Biochemist: The target is an archaeal thioesterase of the PaaI family, and the site is a surface made mostly of loops.

The target sequence is MDRDAILARMSDDAKPYIDAIVDMYEAPFARYIGIEIESLEKDRAVCSLELRPELMNSMGRGHGGAVYALIDHTFAIACNMSHPSTGQSNNVVFYRPASGKLTAVCVPINRSRSLEMYDVRVLNGEGKLVASSTCTAFVLRSE

The starting minibinder is GLLSRLGGADVADDLRAIMQQVDQLAEGNSSVIDPMLDRLERLRQQFAGEDDEDSFDIDTLYNNAKQFKQKGDAAYLANMRKILRRMLQ

The predicted pose of the binder on its target:
């Protein structure tokens, strides 16, 4: 999707950060996996991934690595939207095999000066929980 | 396979019929796509609320069939055949 399509998915409080969002959206790995933006609010992100055959595991189900990529990218958008951060940890739990279209929702849990925590939940097309993650980011400072 | 051992001879017959429809789709007979989706949807409803390996595999078959209808990529059919062979052994 282009810049205007991304802007159309952003709330007013997120729109000042469009340049950072476009940069993260255009990351080659995100484009290779096929992660799309569904909606953005300040420091909150909803992304999706349509699982294609190249993203399947040996059982013919969505690869856990593809689900992880969706989690990590959605988290990266949320935690890097209003200021630069680096991911510290993602603690992922898988509940259901993944197939079809997945939706990841990332929201902040707790934000301090240097440490921020986010909740990511991945749902399938029936709204059932596929995976969850607690994600921790370090806020980067100019030195 | 596991479905035939747990009962439901009608389920095994349905899976065999889906395998035949997958083969027909691979040969270019697109007329069977909607009948195949209808059969898969009935199976999904029969297994609704089950959180076991068979219910997950049926959901995966359904999603691959929908994606094949939308995109026409034969790789979805190949994935369905892999899953069906495992379920029917």
């Amino acid at each position: 999707m282009d810049r205007d399509a991304i802007l159309a998915r952003m709330s007013d409080d997120a729109k000042p950060y469009i340049d950072a969002i476009v940069d993260m959206y255009e990351a080659p790995f995100a484009r290779y996996i096929g992660i799309e933006i569904e909606s953005l609010e300040k420091d909150r992100a909803v992304c999706s991934l349509e699982l294609r055959p190249e993203l399947m595991n040996s059982m013919g189900r969505g690869h856990g690595g593809a689900v992880y990529a969706l989690i990590d990218h959605t988290f990266a958008i949320a935690c890097n939207m209003s200021h630069p951060s680096t991911g510290q940890s993602n603690n992922v739990v898988f509940y259901r095999p993944a197939s079809g279209k997945l939706t990841a929702v990332c929201v902040p849990i707790n934000r301090s000066r240097s440490l921020e925590m986010y909740d990511v939940r991945v749902l399938n097309g029936e709204g059932k929980l596929v995976a969850s993650s607690t994600c921790t980011a370090f806020v980067l400072r100019s030195e | 396979g596991l479905l035939s051992r747990l009962g439901g001879a009608d389920v095994a017959d349905d899976l065999r019929a889906i395998m035949q429809q997958v083969d027909q789709l691979a040969e270019g007979n697109s007329s069977v796509i909607d009948p195949m989706l209808d059969r898969l949807e009935r199976l999904r409803q029969q297994f609704a609320g089950e959180d076991d390996e068979d219910s997950f595999d049926i959901d995966t078959l359904y999603n691959n069939a929908k994606q094949f209808k939308q995109k026409g990529d034969a790789a979805y059919l190949a994935n369905m055949r892999k899953i069906l062979r495992r379920m029917l052994q």

How firm is the evidence?

Structural biologist: Every structure and outcome here is computed, with nothing measured at the bench. The starting design has no reliably placed complex, so its contacts are unknown.

Biochemist: The first candidate gives the binder proline in place of Glu53, alanine in place of Asp59 and glutamate in place of Arg86. What happens?

Structural biologist: Predicted binding is reduced. The binder still finds no definite position, so contacts can't explain why.

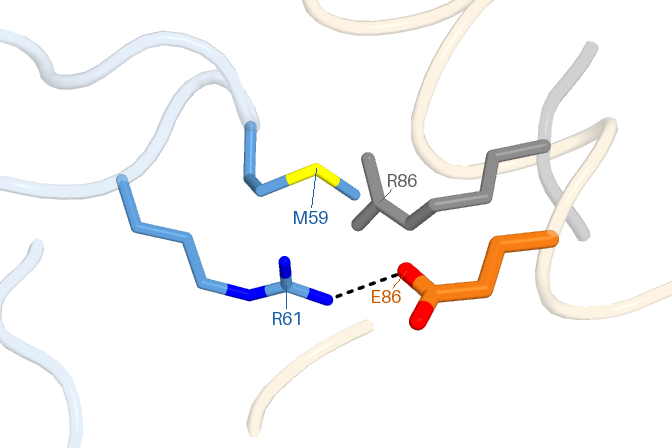
Glutamate in place of Arg86 near target Met59 and Arg61, with the old side chain gray, the new one orange and target residues blue. In every panel, a dashed line is a polar contact in that particular model; a bond that most other predictions lack is treated as absent in the text.

Biochemist: What about leucine in place of Thr60 and phenylalanine in place of Ala75?

Structural biologist: Neither original residue has a known partner. The pair is computed to be unfavorable, and placement remains uncertain.

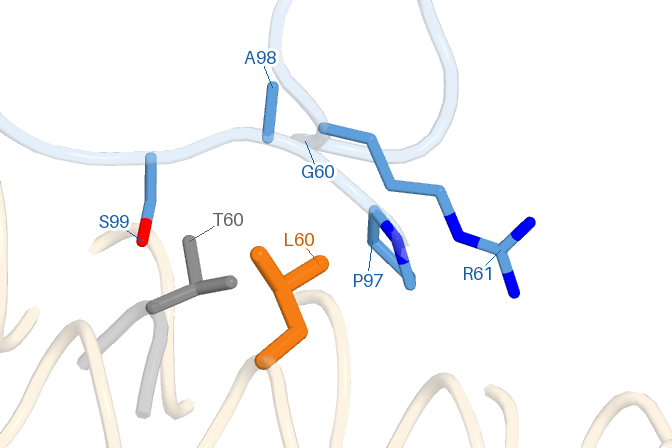
Leucine in place of Thr60, with target Arg61, Pro97 and Ser99.

Biochemist: And valine in place of Thr60, with valine in place of Ile83?

Structural biologist: Again there are no prior contacts to go on. Predicted affinity increases greatly, making this the best design so far. A defined complex appears, with Val60 against target Ser99 and Val83 against target Gly60. Compact nonpolar side chains may let both helices approach the loops closely, though neither mutation can be credited alone.

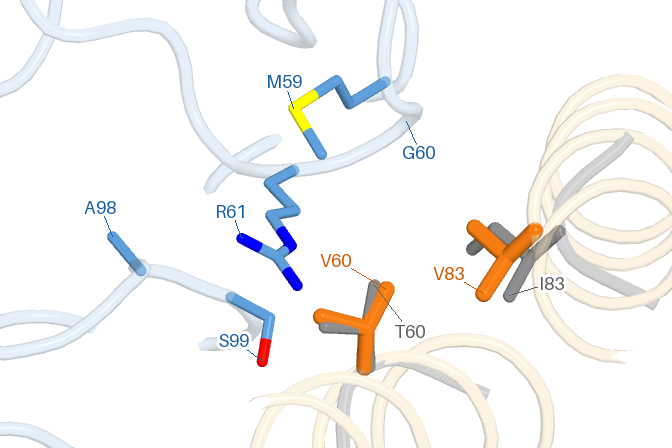
Valine in place of Thr60 and of Ile83, with target Gly60, Arg61 and Ser99.

Biochemist: Building on that, tryptophan in place of Phe56, histidine in place of Asn64 and histidine in place of Asn79?

Structural biologist: Phe56 lies against target Arg96 and Pro97, Asn64 grazes target Met56, and Asn79 hydrogen-bonds to the backbone of target Gly60. Predicted binding is improved, and all three carry forward. Trp56 keeps the same partners. His64 rests on target Met56 and takes up the Gly60 backbone bond, while His79 bonds to the backbone of target Pro53 and touches Met56 and Gly60. The rings probably help by combining packing with hydrogen bonding, although binder Gln67 and Tyr76 lose contacts.

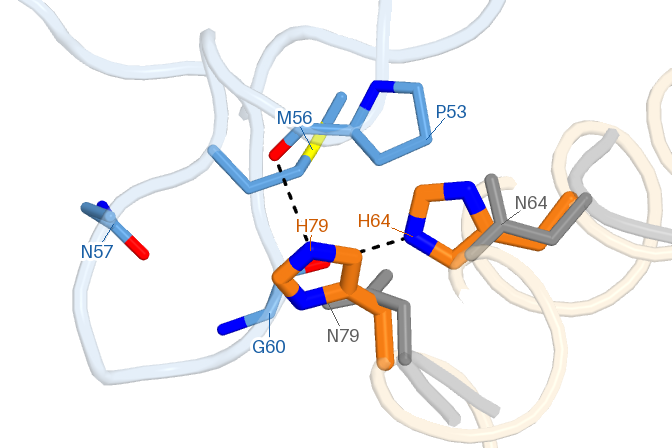
Histidine in place of Asn64 and of Asn79, with target Pro53, Met56 and Gly60.

Biochemist: Aspartate in place of Asn63, valine in place of Ala74 and alanine in place of His79?

Structural biologist: Asn63 hydrogen-bonds to target Ser99 and touches Gly100, Ala74 has no lasting partner, and His79 sits as described. Predicted binding is essentially unchanged, so we keep the previous design. Asp63 preserves those contacts but lies near the like-charged target Glu126. Ala79 retains only target Gly60, which binder Lys82 now also meets, suggesting the ring at 79 is dispensable in this combination.

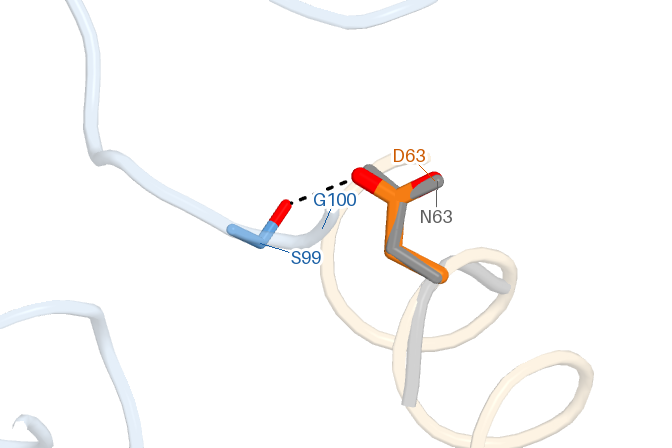
Aspartate in place of Asn63, with target Ser99 and Gly100.

Biochemist: Tyrosine in place of Trp56 and tyrosine in place of Asn63?

Structural biologist: Those residues meet the target at Arg96 and Pro97, and at Ser99 and Gly100, respectively. Predicted affinity decreases sharply, and the complex loses definition. Altered packing at 56 or extra bulk at 63 could be responsible.

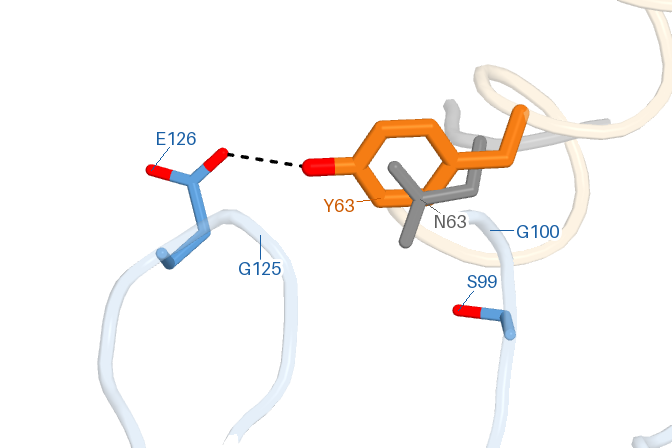
Tyrosine in place of Asn63, with target Ser99, Gly100 and Glu126.

Biochemist: Valine in place of Ile18 and asparagine in place of Asp57?

Structural biologist: Ile18 makes no steady contact, while Asp57 forms a salt bridge with target Arg61. Predicted affinity stays about level, and neither is kept. Asn57 hydrogen-bonds to that arginine, which may be an adequate substitute.

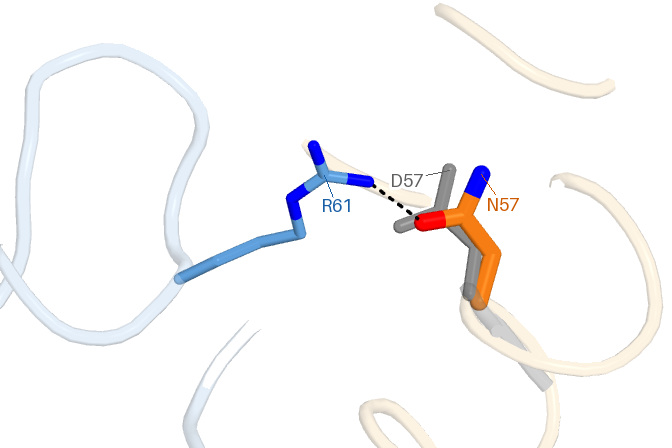
Asparagine in place of Asp57, with target Arg61.

Biochemist: Valine in place of Met36, with aspartate in place of Asn63?

Structural biologist: Met36 doesn't engage the target, and Asn63 bonds to target Ser99. The pair is computed to be neutral and is set aside. Aspartate keeps that bond, presumably because its shape is so similar.

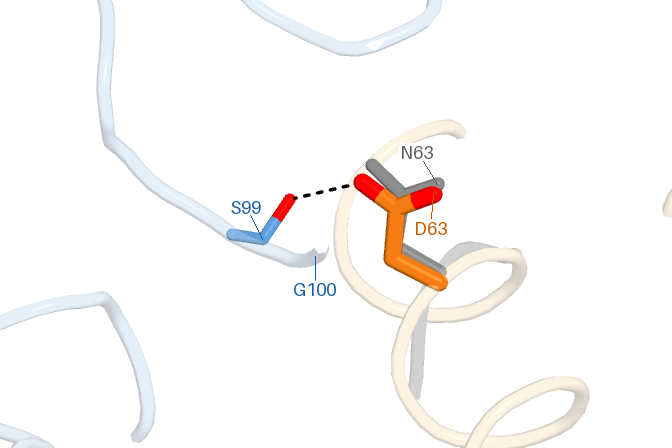
Aspartate in place of Asn63, beside target Ser99 and Gly100.

Biochemist: Tyrosine in place of Gln70 and asparagine in place of Val83?

Structural biologist: Gln70 brushes target Glu50, and Val83 covers target Gly60. Predicted binding is greatly reduced, with no dependable placement. A polar amide may be costly to bury against that glycine, but the tyrosine could also contribute.

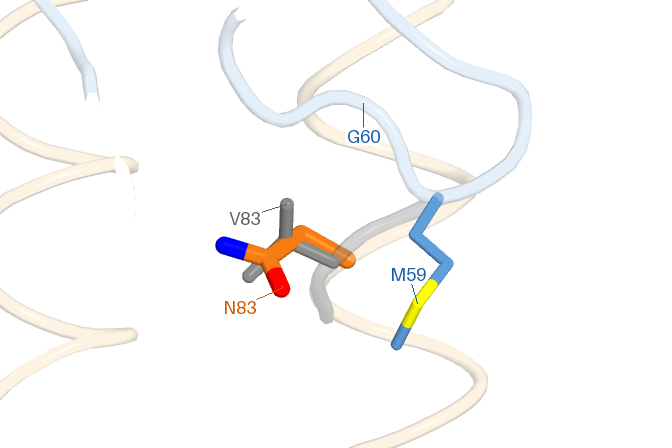
Asparagine in place of Val83, with target Met59 and Gly60.

Biochemist: Glutamine in place of Arg44, aspartate in place of Glu53 and phenylalanine in place of Trp56?

Structural biologist: Arg44 pairs with target Glu126, Glu53 with target Arg61, and Trp56 leans on target Arg96 and Pro97. The set is computed to be highly unfavorable, leaving the binder's position unresolved. Phe56 is compatible with an earlier complex, so I suspect the lost charge at 44 or the shorter reach at 53.

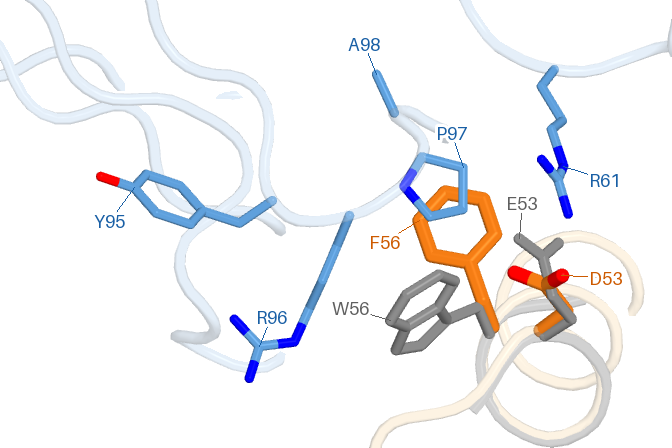
Phenylalanine in place of Trp56 and aspartate in place of Glu53, overlaid on the earlier design's pose, with target Arg61, Arg96 and Pro97.

Biochemist: Glutamate in place of Arg44, lysine in place of Glu53 and serine in place of Val60?

Structural biologist: The first two make those salt bridges, and Val60 nestles against target Pro97 and Ser99. Predicted affinity decreases steeply, and no clear complex forms. Both reversals would bring like charges together, and serine offers less nonpolar surface, so all three are plausible causes.

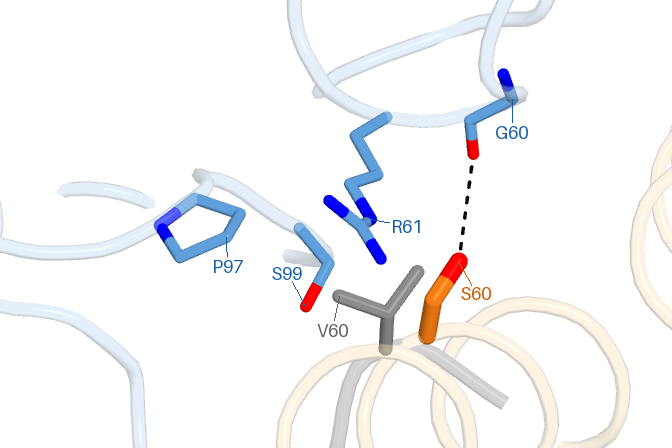
Serine in place of Val60, with target Arg61, Pro97 and Ser99.

Biochemist: Leucine in place of Phe47 and glycine in place of Ala75?

Structural biologist: Phe47 has no regular target contact, and Ala75 sits against target Pro53. The pair is computed to be favorable and joins the best design so far. Gly75 only skims the proline, but binder Asp73 now reaches it, while Tyr76 meets target Arg52 and hydrogen-bonds to the backbone of target Leu51. Removing a methyl group may let those neighbors settle closer, though Leu47 could act indirectly.

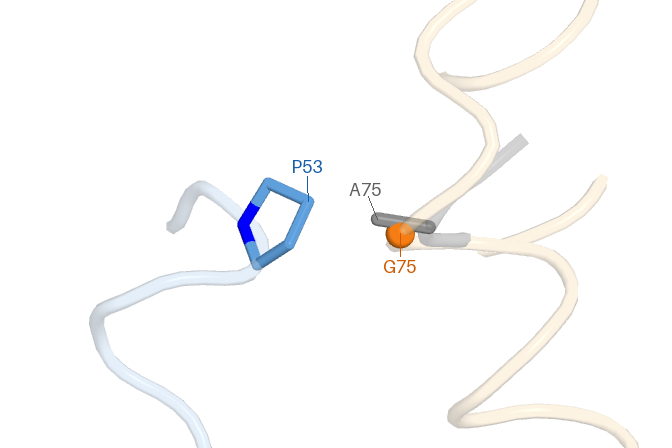
Glycine in place of Ala75, with target Pro53.

Biochemist: Arginine in place of Met19 and asparagine in place of Asp57?

Structural biologist: Met19 has no persistent partner, and Asp57 pairs with target Arg61. Predicted binding is about the same, so neither carries forward. Asn57 again hydrogen-bonds to the arginine, suggesting that a charge is optional here.

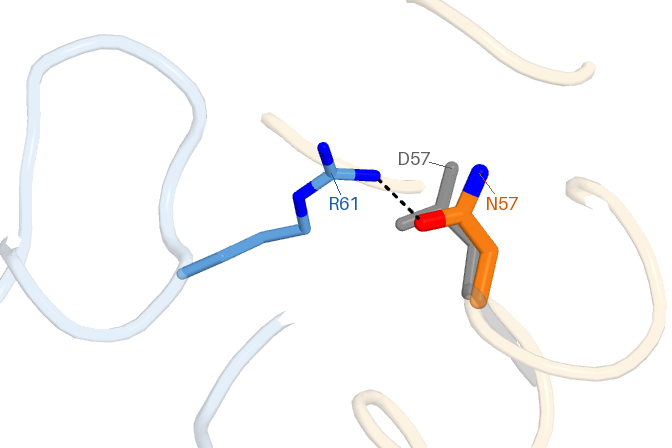
Asparagine in place of Asp57, beside target Arg61.

Biochemist: Alanine in place of Asp13, glutamate in place of Ala48 and aspartate in place of Asn63?

Structural biologist: Only Asn63 holds the target, at Ser99 and Gly100. Predicted affinity hardly moves, and the best design so far stands. Asp63 keeps the same contacts, and the other two gain none.

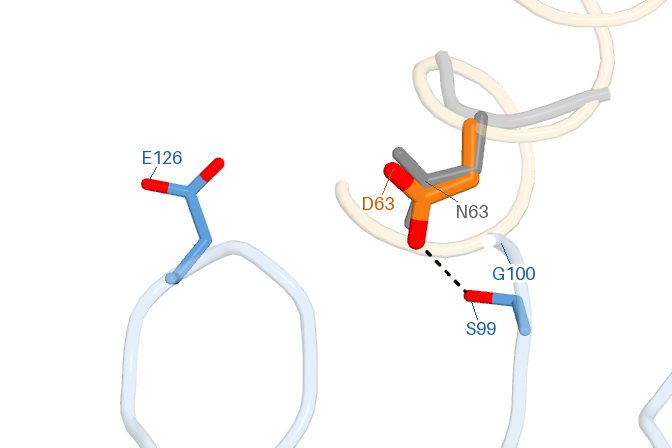
Aspartate in place of Asn63, with target Ser99, Gly100 and Glu126.

Biochemist: Lysine in place of Arg44 and tryptophan in place of Val83?

Structural biologist: Arg44 bridges to target Glu126, and Val83 abuts target Gly60. Predicted binding is severely reduced, and the arrangement becomes uncertain. Lysine keeps the charge, so tryptophan crowding the loop seems likelier, though arginine's geometry may matter too.

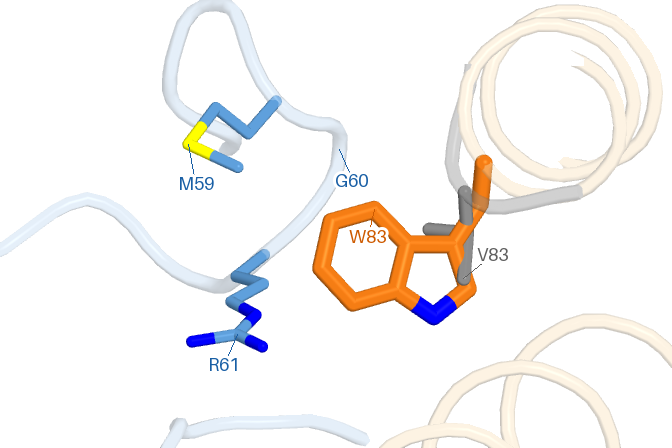
Tryptophan in place of Val83, with target Met59, Gly60 and Arg61.

Biochemist: Serine in place of Trp56 and tyrosine in place of Lys82?

Structural biologist: Trp56 covers target Arg96 and Pro97, while Lys82 lightly touches the target from Asn57 to Gly60. This is computed to be strongly unfavorable, with no trustworthy complex. Lost packing at 56 or an awkward ring at 82 might explain it.

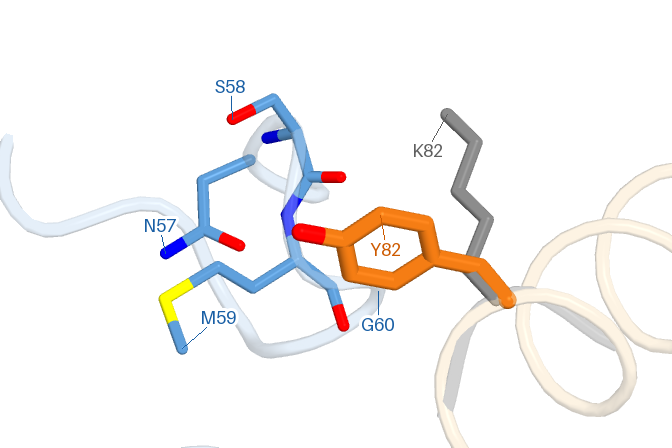
Tyrosine in place of Lys82, overlaid on the earlier design's pose, with target Asn57 through Gly60.

Biochemist: Methionine in place of Asp57 and proline in place of Val83?

Structural biologist: The original partners are target Arg61 and Gly60, respectively. Predicted affinity decreases greatly. Met57 touches the arginine without a polar bond, and Pro83 only grazes target Met59. Binder Glu53 loses its salt bridge and Tyr76 its backbone bond. Proline may distort its helix while methionine weakens the hold on the arginine.

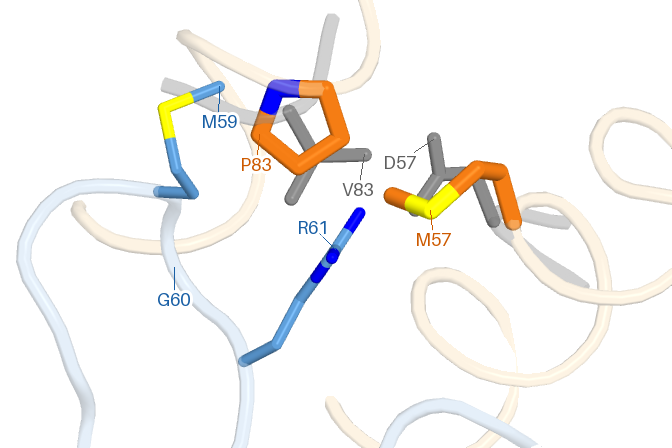
Methionine in place of Asp57 and proline in place of Val83, with target Met59, Gly60 and Arg61.

Biochemist: Asparagine in place of Trp56 and tyrosine in place of Asn63?

Structural biologist: Trp56 rests on target Arg96 and Pro97, and Asn63 bonds to target Ser99. Predicted binding is reduced. Yet Asn56 keeps both partners, Tyr63 trades the Ser99 bond for hydrogen bonds to target Glu126, and binder Asp59 pairs with target Lys128. The contacts alone don't explain the loss, though asparagine buries less surface than tryptophan.

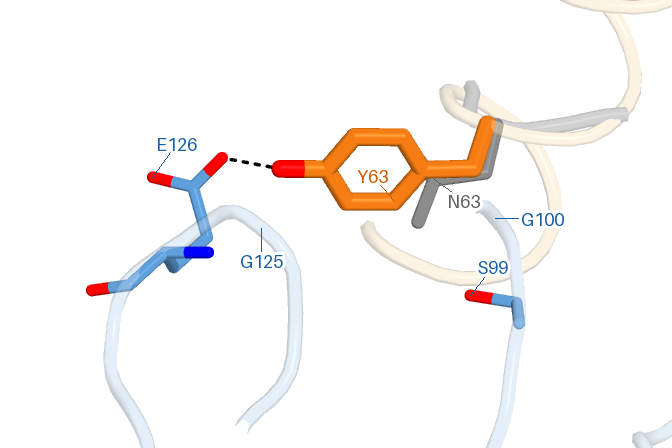
Tyrosine in place of Asn63, with target Ser99, Gly100, Gly125 and Glu126.

Biochemist: Which design is best overall?

Structural biologist: The one carrying Leu47, Trp56, Val60, His64, Gly75, His79 and Val83. Its predicted binding is greatly improved over the start, with a confidently modelled interface.

Its sequence is GLLSRLGGADVADDLRAIMQQVDQLAEGNSSVIDPMLDRLERLRQQLAGEDDEDSWDIDVLYNHAKQFKQKGDAGYLAHMRKVLRRMLQ

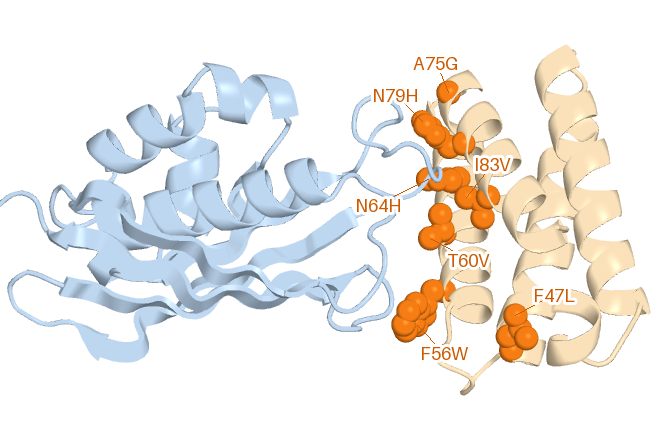
The final complex, with the target pale blue, the binder pale orange and side chains that differ from the start as orange spheres.

Biochemist: So what does this target want from a binder?

Structural biologist: The predictions favor two helices fitted closely to its loops, with compact nonpolar residues at binder positions 60 and 83 facing target Ser99 and Gly60. They favor an aromatic at 56 over target Arg96 and Pro97, histidine at 64 beside target Met56, and little bulk at 75, with Tyr76 bonding to the target backbone. His79 adds contacts but appears replaceable. Asparagine or aspartate suits both 57 and 63.

Complementary charges complete the modelled interface: binder Arg44 with target Glu126, Glu53 with target Arg61, Asp51 with target Arg96, and Lys71 with target Glu50. The predictions argue against charge reversals at 44 and 53, tyrosine at 63, and bulky, polar or helix-breaking residues at 83. Since mutations always come in groups, each single-position preference remains an inference.